Biochemist: The target is a type II toxin-antitoxin system RelE/ParE family toxin from Caulobacterales.

Target sequence: MAPPQVVRSAMARRDLRGLYAWIVDDSGLERAEAVVARIEAALNRLARRPLMGRVRQDYVGHPRSFSVRPWLIVYDPLPDEAGIQVLRILDSRQDIAALMGKKS

Starting binder: MTKKEKFLKIIKRFKKQDIDSLDREALDDVEETLENDDKFTDKEIKEDYLEYYKEEAEFEDNKFLRKLYDELKEIFEQ

Structure prediction before any mutation:
């Protein structure tokens, strides 16, 4: 039995680096590391339960999402519930539907 | 009532309060998932949702999530 996988898209990797850098600048390294650890723990939970997030029919491609306040993880389940492919990690205070529609 | 049903009842009651949109979004997520999608066991609901709310309440010192966690944990302490 293979372990659940978290596959990160190029955009998801960029999102994570950007939010890390922003938090370092705003609140310092220790806070940024704590927030990233929280997000990564959530990604691991989603990999074990890929259907845990709700389907977002308002986003192009109808991906799933899961909230880690104030961020929103946007992802697709991998085939046979083997894990997830992370599409974006966005600040949920933004207009995410516009961002997902305009950029996808 | 099953533990899932008790969990959902509490979630729905908390959603009726005057809460900010980020807290409402989080409760919408769990409600939709547990109602529509899935064969979560009682252990999985505890590990994936109850413990998650505990961690989130502690991380941000969120009084709303702390109250929510306090009520939800009683479902599993019987």
């Amino acid at each position: 039995m293979a372990p659940p996988q978290v596959v990160r898209s190029a955009m998801a990797r960029r999102d994570l680096r950007g939010l890390y850098a922003w938090i370092v600048d705003d609140s310092g390294l220790e806070r940024a590391e704590a927030v990233v650890a929280r997000i990564e723990a959530a990604l691991n939970r989603l990999a074990r339960r890929p259907l845990m997030g709700r389907v977002r029919q308002d986003y192009v491609g109808h991906p799933r999402s899961f909230s880690v306040r104030p961020w929103l993880i946007v992802y697709d389940p991998l085939p046979d519930e083997a894990g997830i492919q992370v599409l974006r990690i966005l600040d949920s205070r933004q207009d995410i539907a516009a961002l997902m529609g305009k950029k996808s | 009532m099953t533990k899932k049903e008790k969990f959902l009842k509490i979630i729905k009651r908390f959603k009726k309060q005057d809460i900010d949109s980020l807290d409402r979004e989080a409760l919408d997520d769990v409600e939709e998932t547990l109602e529509n999608d899935d064969k979560f066991t009682d252990k999985e609901i505890k590990e994936d949702y109850l413990e998650y709310y505990k961690e989130e309440a502690e991380f941000e010192d969120n009084k709303f999530l702390r109250k929510l966690y306090d009520e939800l944990k009683e479902i599993f302490e019987q």

Structural biologist: Every structure and effect here is predicted, and none comes from measurement.

Biochemist: The first step is E44D, in the binder's third helix. What happens?

Structural biologist: The starting binder cannot be placed reliably on the target, so E44 has no assignable contacts. Predicted affinity is about unchanged. D44 forms a salt bridge with target R49, apparently to little effect, and the start remains our reference, the best design so far.

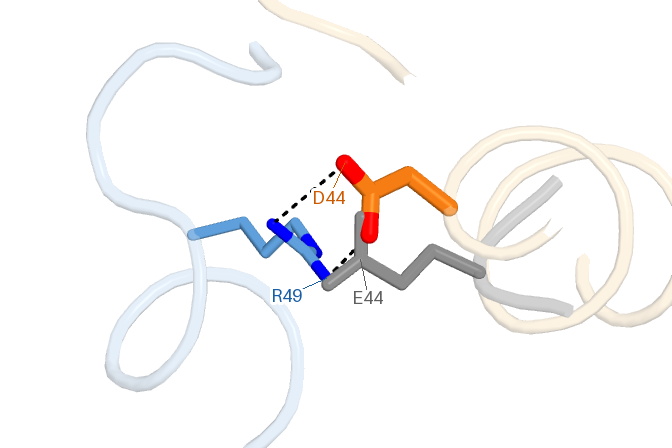
E44D beside target R49, with the old side chain gray, the new one orange and the target blue. In every panel, a dashed line is a polar contact in that particular model; only those that persist from model to model count as bonds in the text.

Biochemist: What about T33V, in helix 2?

Structural biologist: T33 likewise has no reliable contacts. The variant is predicted to bind better and becomes the reference. V33 rests against target M52, G53 and R54. Replacing a hydroxyl with a methyl probably suits the nonpolar methionine.

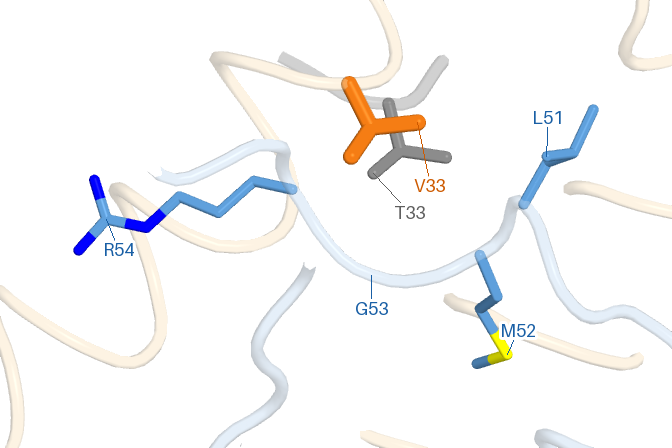
T33V with target L51, M52, G53 and R54.

Biochemist: And next door, E32Q?

Structural biologist: E32 lies against target R54 and forms a salt bridge with it. The substitution is predicted to be harmless, but is not kept. Glutamine preserves the contact without the charge, suggesting that this bridge is dispensable.

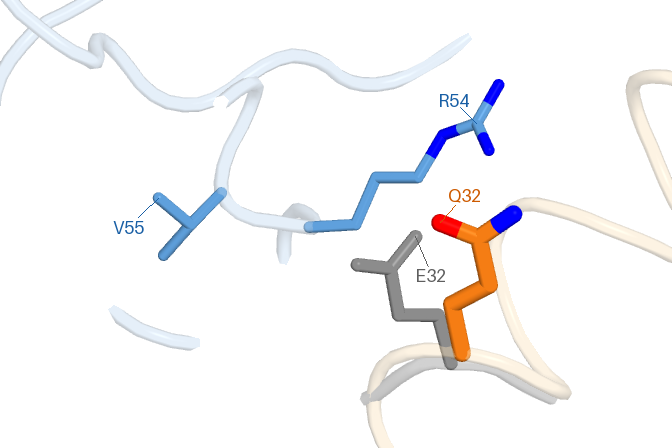
E32Q with target R54 and V55.

Biochemist: How does E55D fare in helix 3?

Structural biologist: E55 pairs with target R45. Predicted affinity hardly moves, so the reference stays. Aspartate makes the same salt bridge, so either length of acid seems to serve.

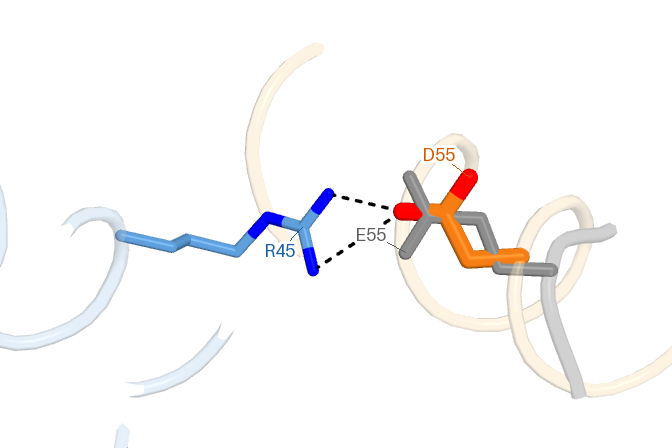
E55D beside target R45.

Biochemist: What comes of D23R/E55F/F59M?

Structural biologist: D23 and E55 form salt bridges with target R69 and R45 respectively, while F59, in a loop, leans on target R31 and R38. This is a far poorer predicted binder, with no dependable placement from which to read new contacts. Removing acids and adding an arginine plausibly clashes with such a positive surface, though no single substitution can be blamed.

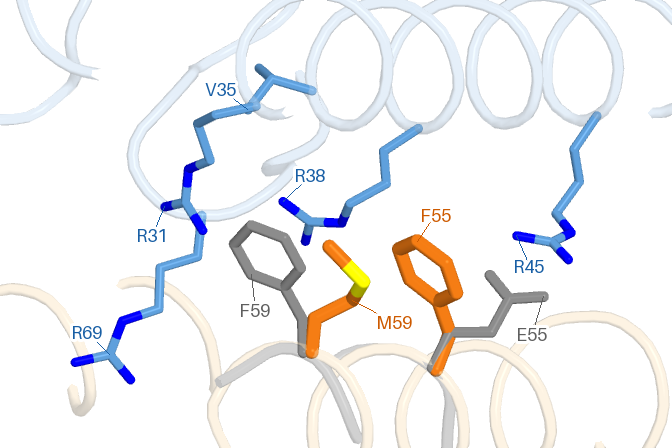
F59M and E55F, laid onto the earlier design's pose, with target R31, V35, R38, R45 and R69.

Biochemist: Next is E44D/D48G/Y49F, all in helix 3.

Structural biologist: E44 touches target R49. D48 pairs with that arginine and contacts target M52, while binder Y49 sits against M52 and hydrogen-bonds to its backbone. The combination outperforms the reference in silico and replaces it.

D44 now bridges to target R49, G48 only grazes the target, and binder F49 keeps the M52 contact without the hydrogen bond. Binder F40 and F59 reach target L51 and V35 respectively, although binder D29 loses its hydrogen bonds to target S67. A snugger nonpolar fit around L51 and M52 may be responsible, but the contributions cannot be separated.

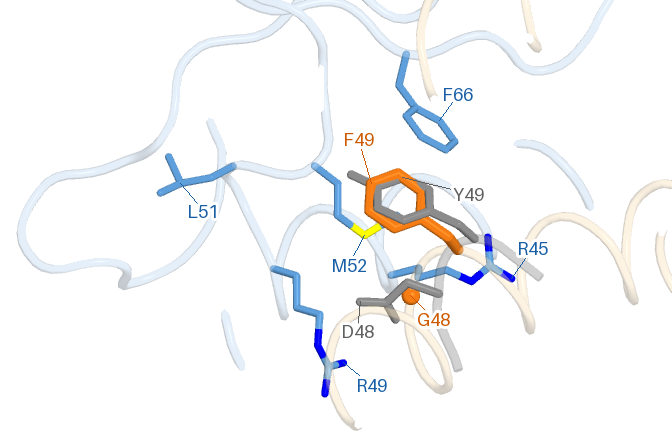
D48G and Y49F with target R45, R49, L51, M52 and F66.

Biochemist: What does D23V/A26Q do in helix 2?

Structural biologist: D23 has its salt bridge to target R69, and A26 scarcely reaches target S67. Predicted affinity is much higher, making this the new reference. Q26 hydrogen-bonds to the backbone and side chain of S67, and both new residues lie against R69. The backbone of binder E56 also gains a hydrogen bond to R69. Glutamine's reach may more than repay the lost bridge, though neither substitution is tested alone.

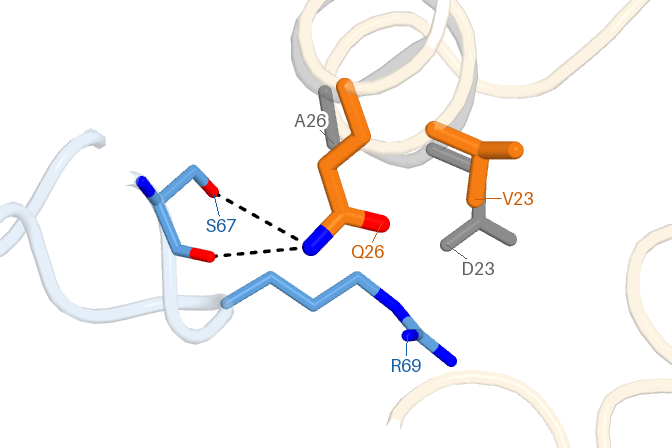
A26Q and D23V with target S67 and R69.

Biochemist: And L65D, over in helix 4?

Structural biologist: L65 just brushes target R69. The change is predicted to be harmful and is dropped. D65 gains a salt bridge to R69, but that arginine loses its contact with binder L22 and its bond to the binder's E56 backbone. The Q26 bond to the side chain of target S67 also goes. The new acid may draw R69 out of a better arrangement.

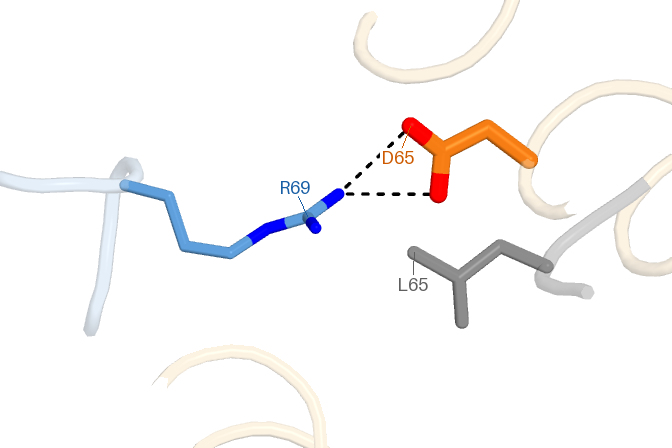
L65D beside target R69.

Biochemist: What happens with G48V?

Structural biologist: G48 makes only glancing contact with target R49 and M52. With valine, the design is predicted to bind far worse, so glycine stays. V48 presses against M52, but binder F40 leaves target L51, binder E47 loses its bridge to target R49, and binder V23 leaves target R69. Added bulk here probably disturbs how the binder seats.

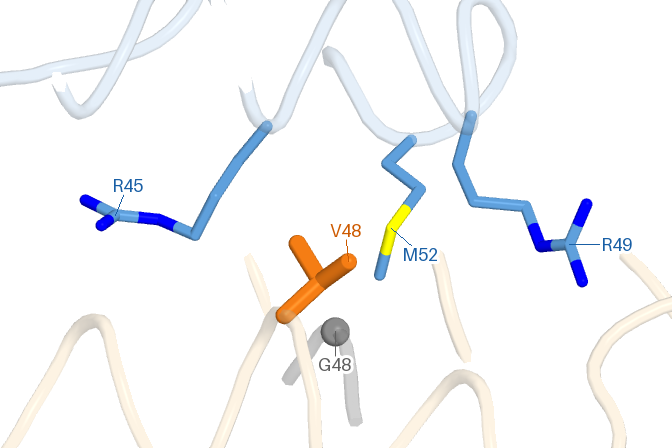
G48V with target R45, R49 and M52.

Biochemist: How about F49I/E56Y?

Structural biologist: Binder F49 contacts target M52. E56 forms salt bridges with target R38 and R69, plus hydrogen bonds involving its own backbone and that of R69. The pair underperforms heavily in silico and is discarded. I49 still meets M52, and Y56 touches both arginines, but without those polar bonds. Losing them is the likeliest cause, although isoleucine may contribute.

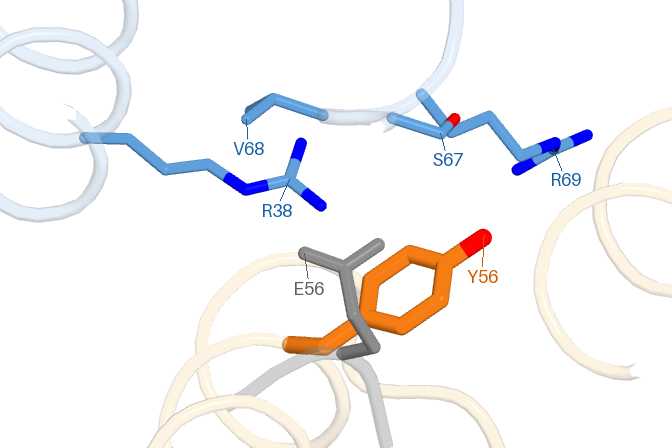
E56Y with target R38, S67, V68 and R69.

Biochemist: The next step is R13E/I19M.

Structural biologist: R13 in helix 1 and I19 in the following loop have no lasting contact with the target. Predicted binding is much the same, and the reference holds. Binder Q26 gains contacts with target S67 and R69, but the new residues stay off the interface, which probably explains the tolerance.

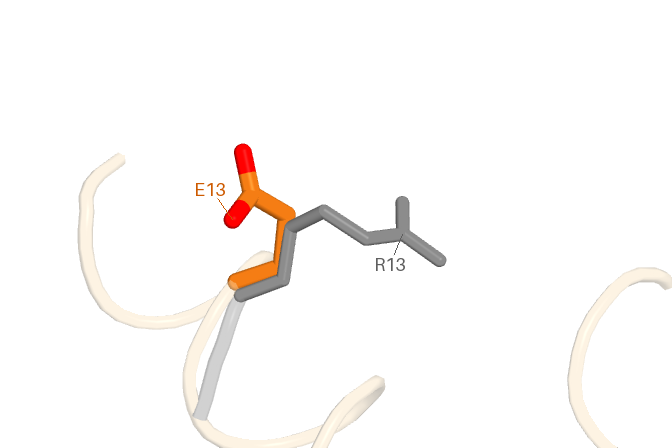
R13E, with no target residue near enough to draw.

Biochemist: What about D29S, in helix 2?

Structural biologist: D29 sits against target R54 in a salt bridge. The substitution is predicted to be harmless, without displacing the reference. Serine still touches R54, and binder E25 picks up a bridge to it, perhaps compensating. Binder Q26 loses its bond to the side chain of target S67, so that bond alone seems unessential.

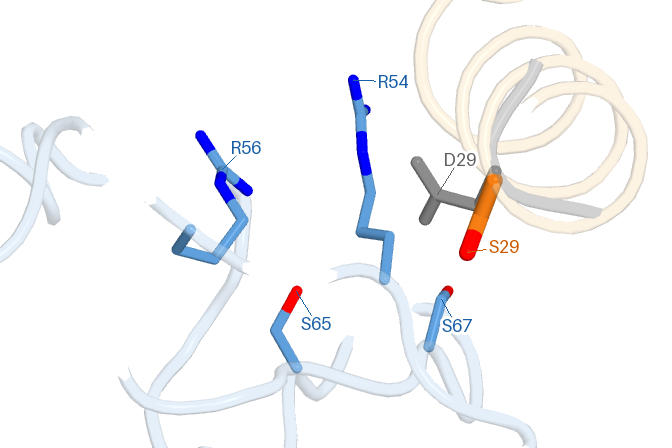
D29S with target R54, R56, S65 and S67.

Biochemist: And in combination, as D29S/K39A/E60D?

Structural biologist: D29 pairs with target R54 as before. In the binder's loops, K39 skims target L51 and E60 pairs with target R31. Predicted affinity again stays level, and nothing is carried forward. S29 still touches R54 while binder E25 takes over the bridge, A39 makes no persistent contact, and D60 pairs with target R69 instead. These acids seem able to trade partners cheaply.

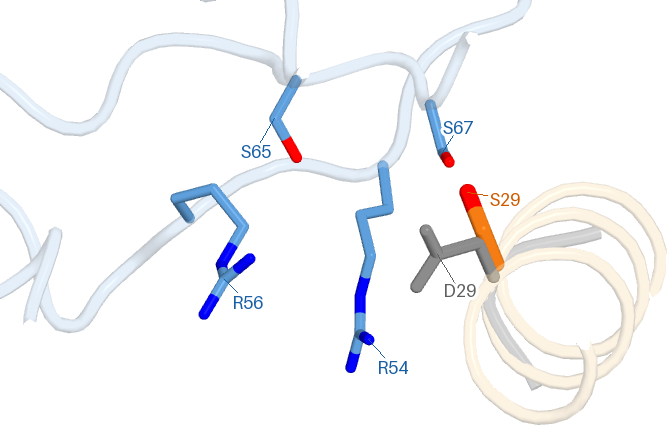
D29S in the combined variant, with target R54, R56, S65 and S67.

Biochemist: What does E32F/E55P give?

Structural biologist: E32 and E55 lie against target R54 and R45 respectively, each in a salt bridge. The result is a poorer predicted binder, which is set aside. F32 still touches R54, but P55 loses hold of the target. Since E32Q tolerates losing the charge, I suspect the proline, which removes an acid and may distort helix 3, though this step does not isolate it.

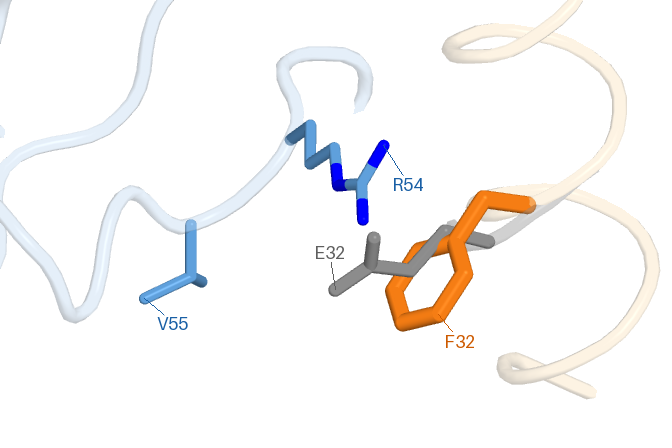
E32F with target R54 and V55.

Biochemist: How does V23W/Q26E compare?

Structural biologist: Both old residues flank target R69, and Q26 hydrogen-bonds to target S67. Predicted affinity is much lower, so the reference stands. W23 still touches R69, while E26 meets S67 without hydrogen bonding. Binder E56 loses its salt bridge and its backbone's bond to R69, and binder L22 leaves target P70. Tryptophan may crowd this loop, and glutamate lacks glutamine's hydrogen-bond donor. Either could matter.

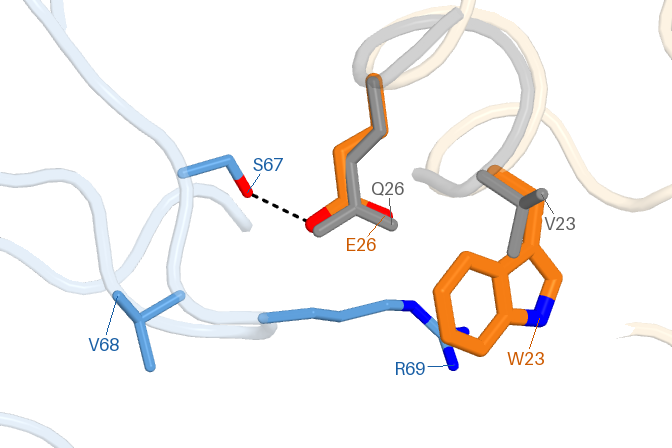
Q26E and V23W with target S67, V68 and R69.

Biochemist: And G48E/Y52H/F59E?

Structural biologist: G48 hardly meets the target. Y52, in helix 3, contacts target F66 and bonds to the S67 backbone. F59 rests on target R38 and R69, with its backbone bonded to R69. Together the substitutions are predicted to be harmful and are not kept.

E48 bridges to target R45 and R48, E59 bridges to target R31 and R38, and H52 retains tyrosine's contacts. However, position 59 lets go of R69, and binder E47 and E60 lose their bridges. The new acids may merely displace existing pairs while sacrificing aromatic contact, but their separate effects are unknown.

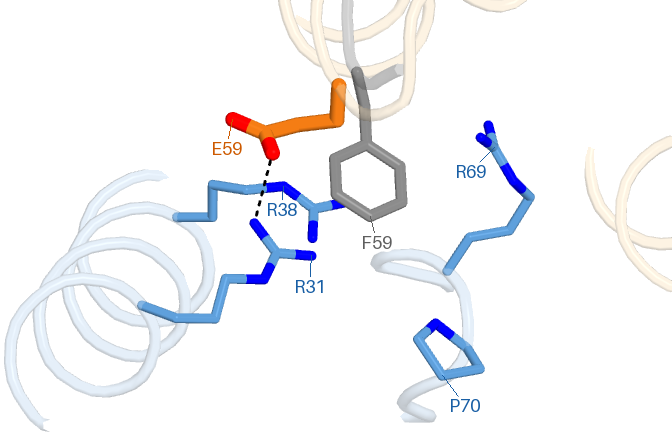
F59E with target R31, R38, R69 and P70.

Biochemist: Which design comes out best overall?

Structural biologist: The one carrying D23V/A26Q/T33V/E44D/D48G/Y49F. It is predicted to bind far better than the start, with a confidently modelled interface.

Final binder: MTKKEKFLKIIKRFKKQDIDSLVREQLDDVEEVLENDDKFTDKDIKEGFLEYYKEEAEFEDNKFLRKLYDELKEIFEQ

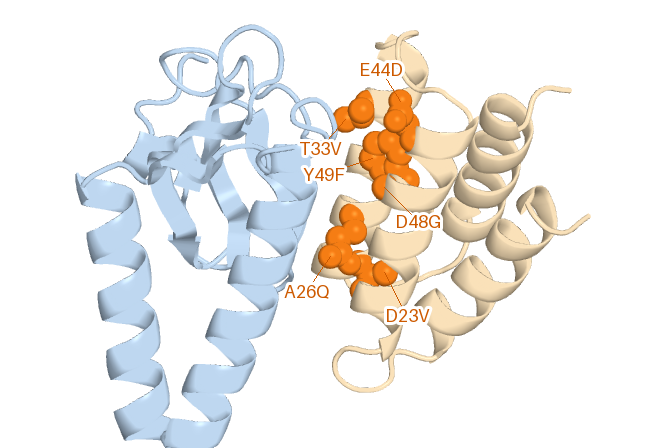
The final complex, with the target pale blue, the binder pale orange and side chains that differ from the start as orange spheres.

Biochemist: So what does this target want from a binder?

Structural biologist: The predictions favor a close fit at two patches. Around target S67 and R69, they favor a compact nonpolar V23 together with the amide of Q26, and an acid at 56 spanning target R38 and R69. Binder L22, Y52 and F59 supply surrounding nonpolar and aromatic contact. At target L51 and M52, they favor hydrophobic V33, F40 and F49 on the binder, with glycine leaving room at 48.

Binder acids at 25, 44, 47 and 55 complement the surrounding arginines, while the charge at 29 or 32 appears individually dispensable. The predictions argue against bulk at 48 and an acid at 65. Less certainly, because the substitutions come in groups, they disfavor large residues at 23, glutamate at 26 or 59, and losing the acid at 55 or 56. Even on this positive surface, they do not favor an extra salt bridge at the expense of the existing fit.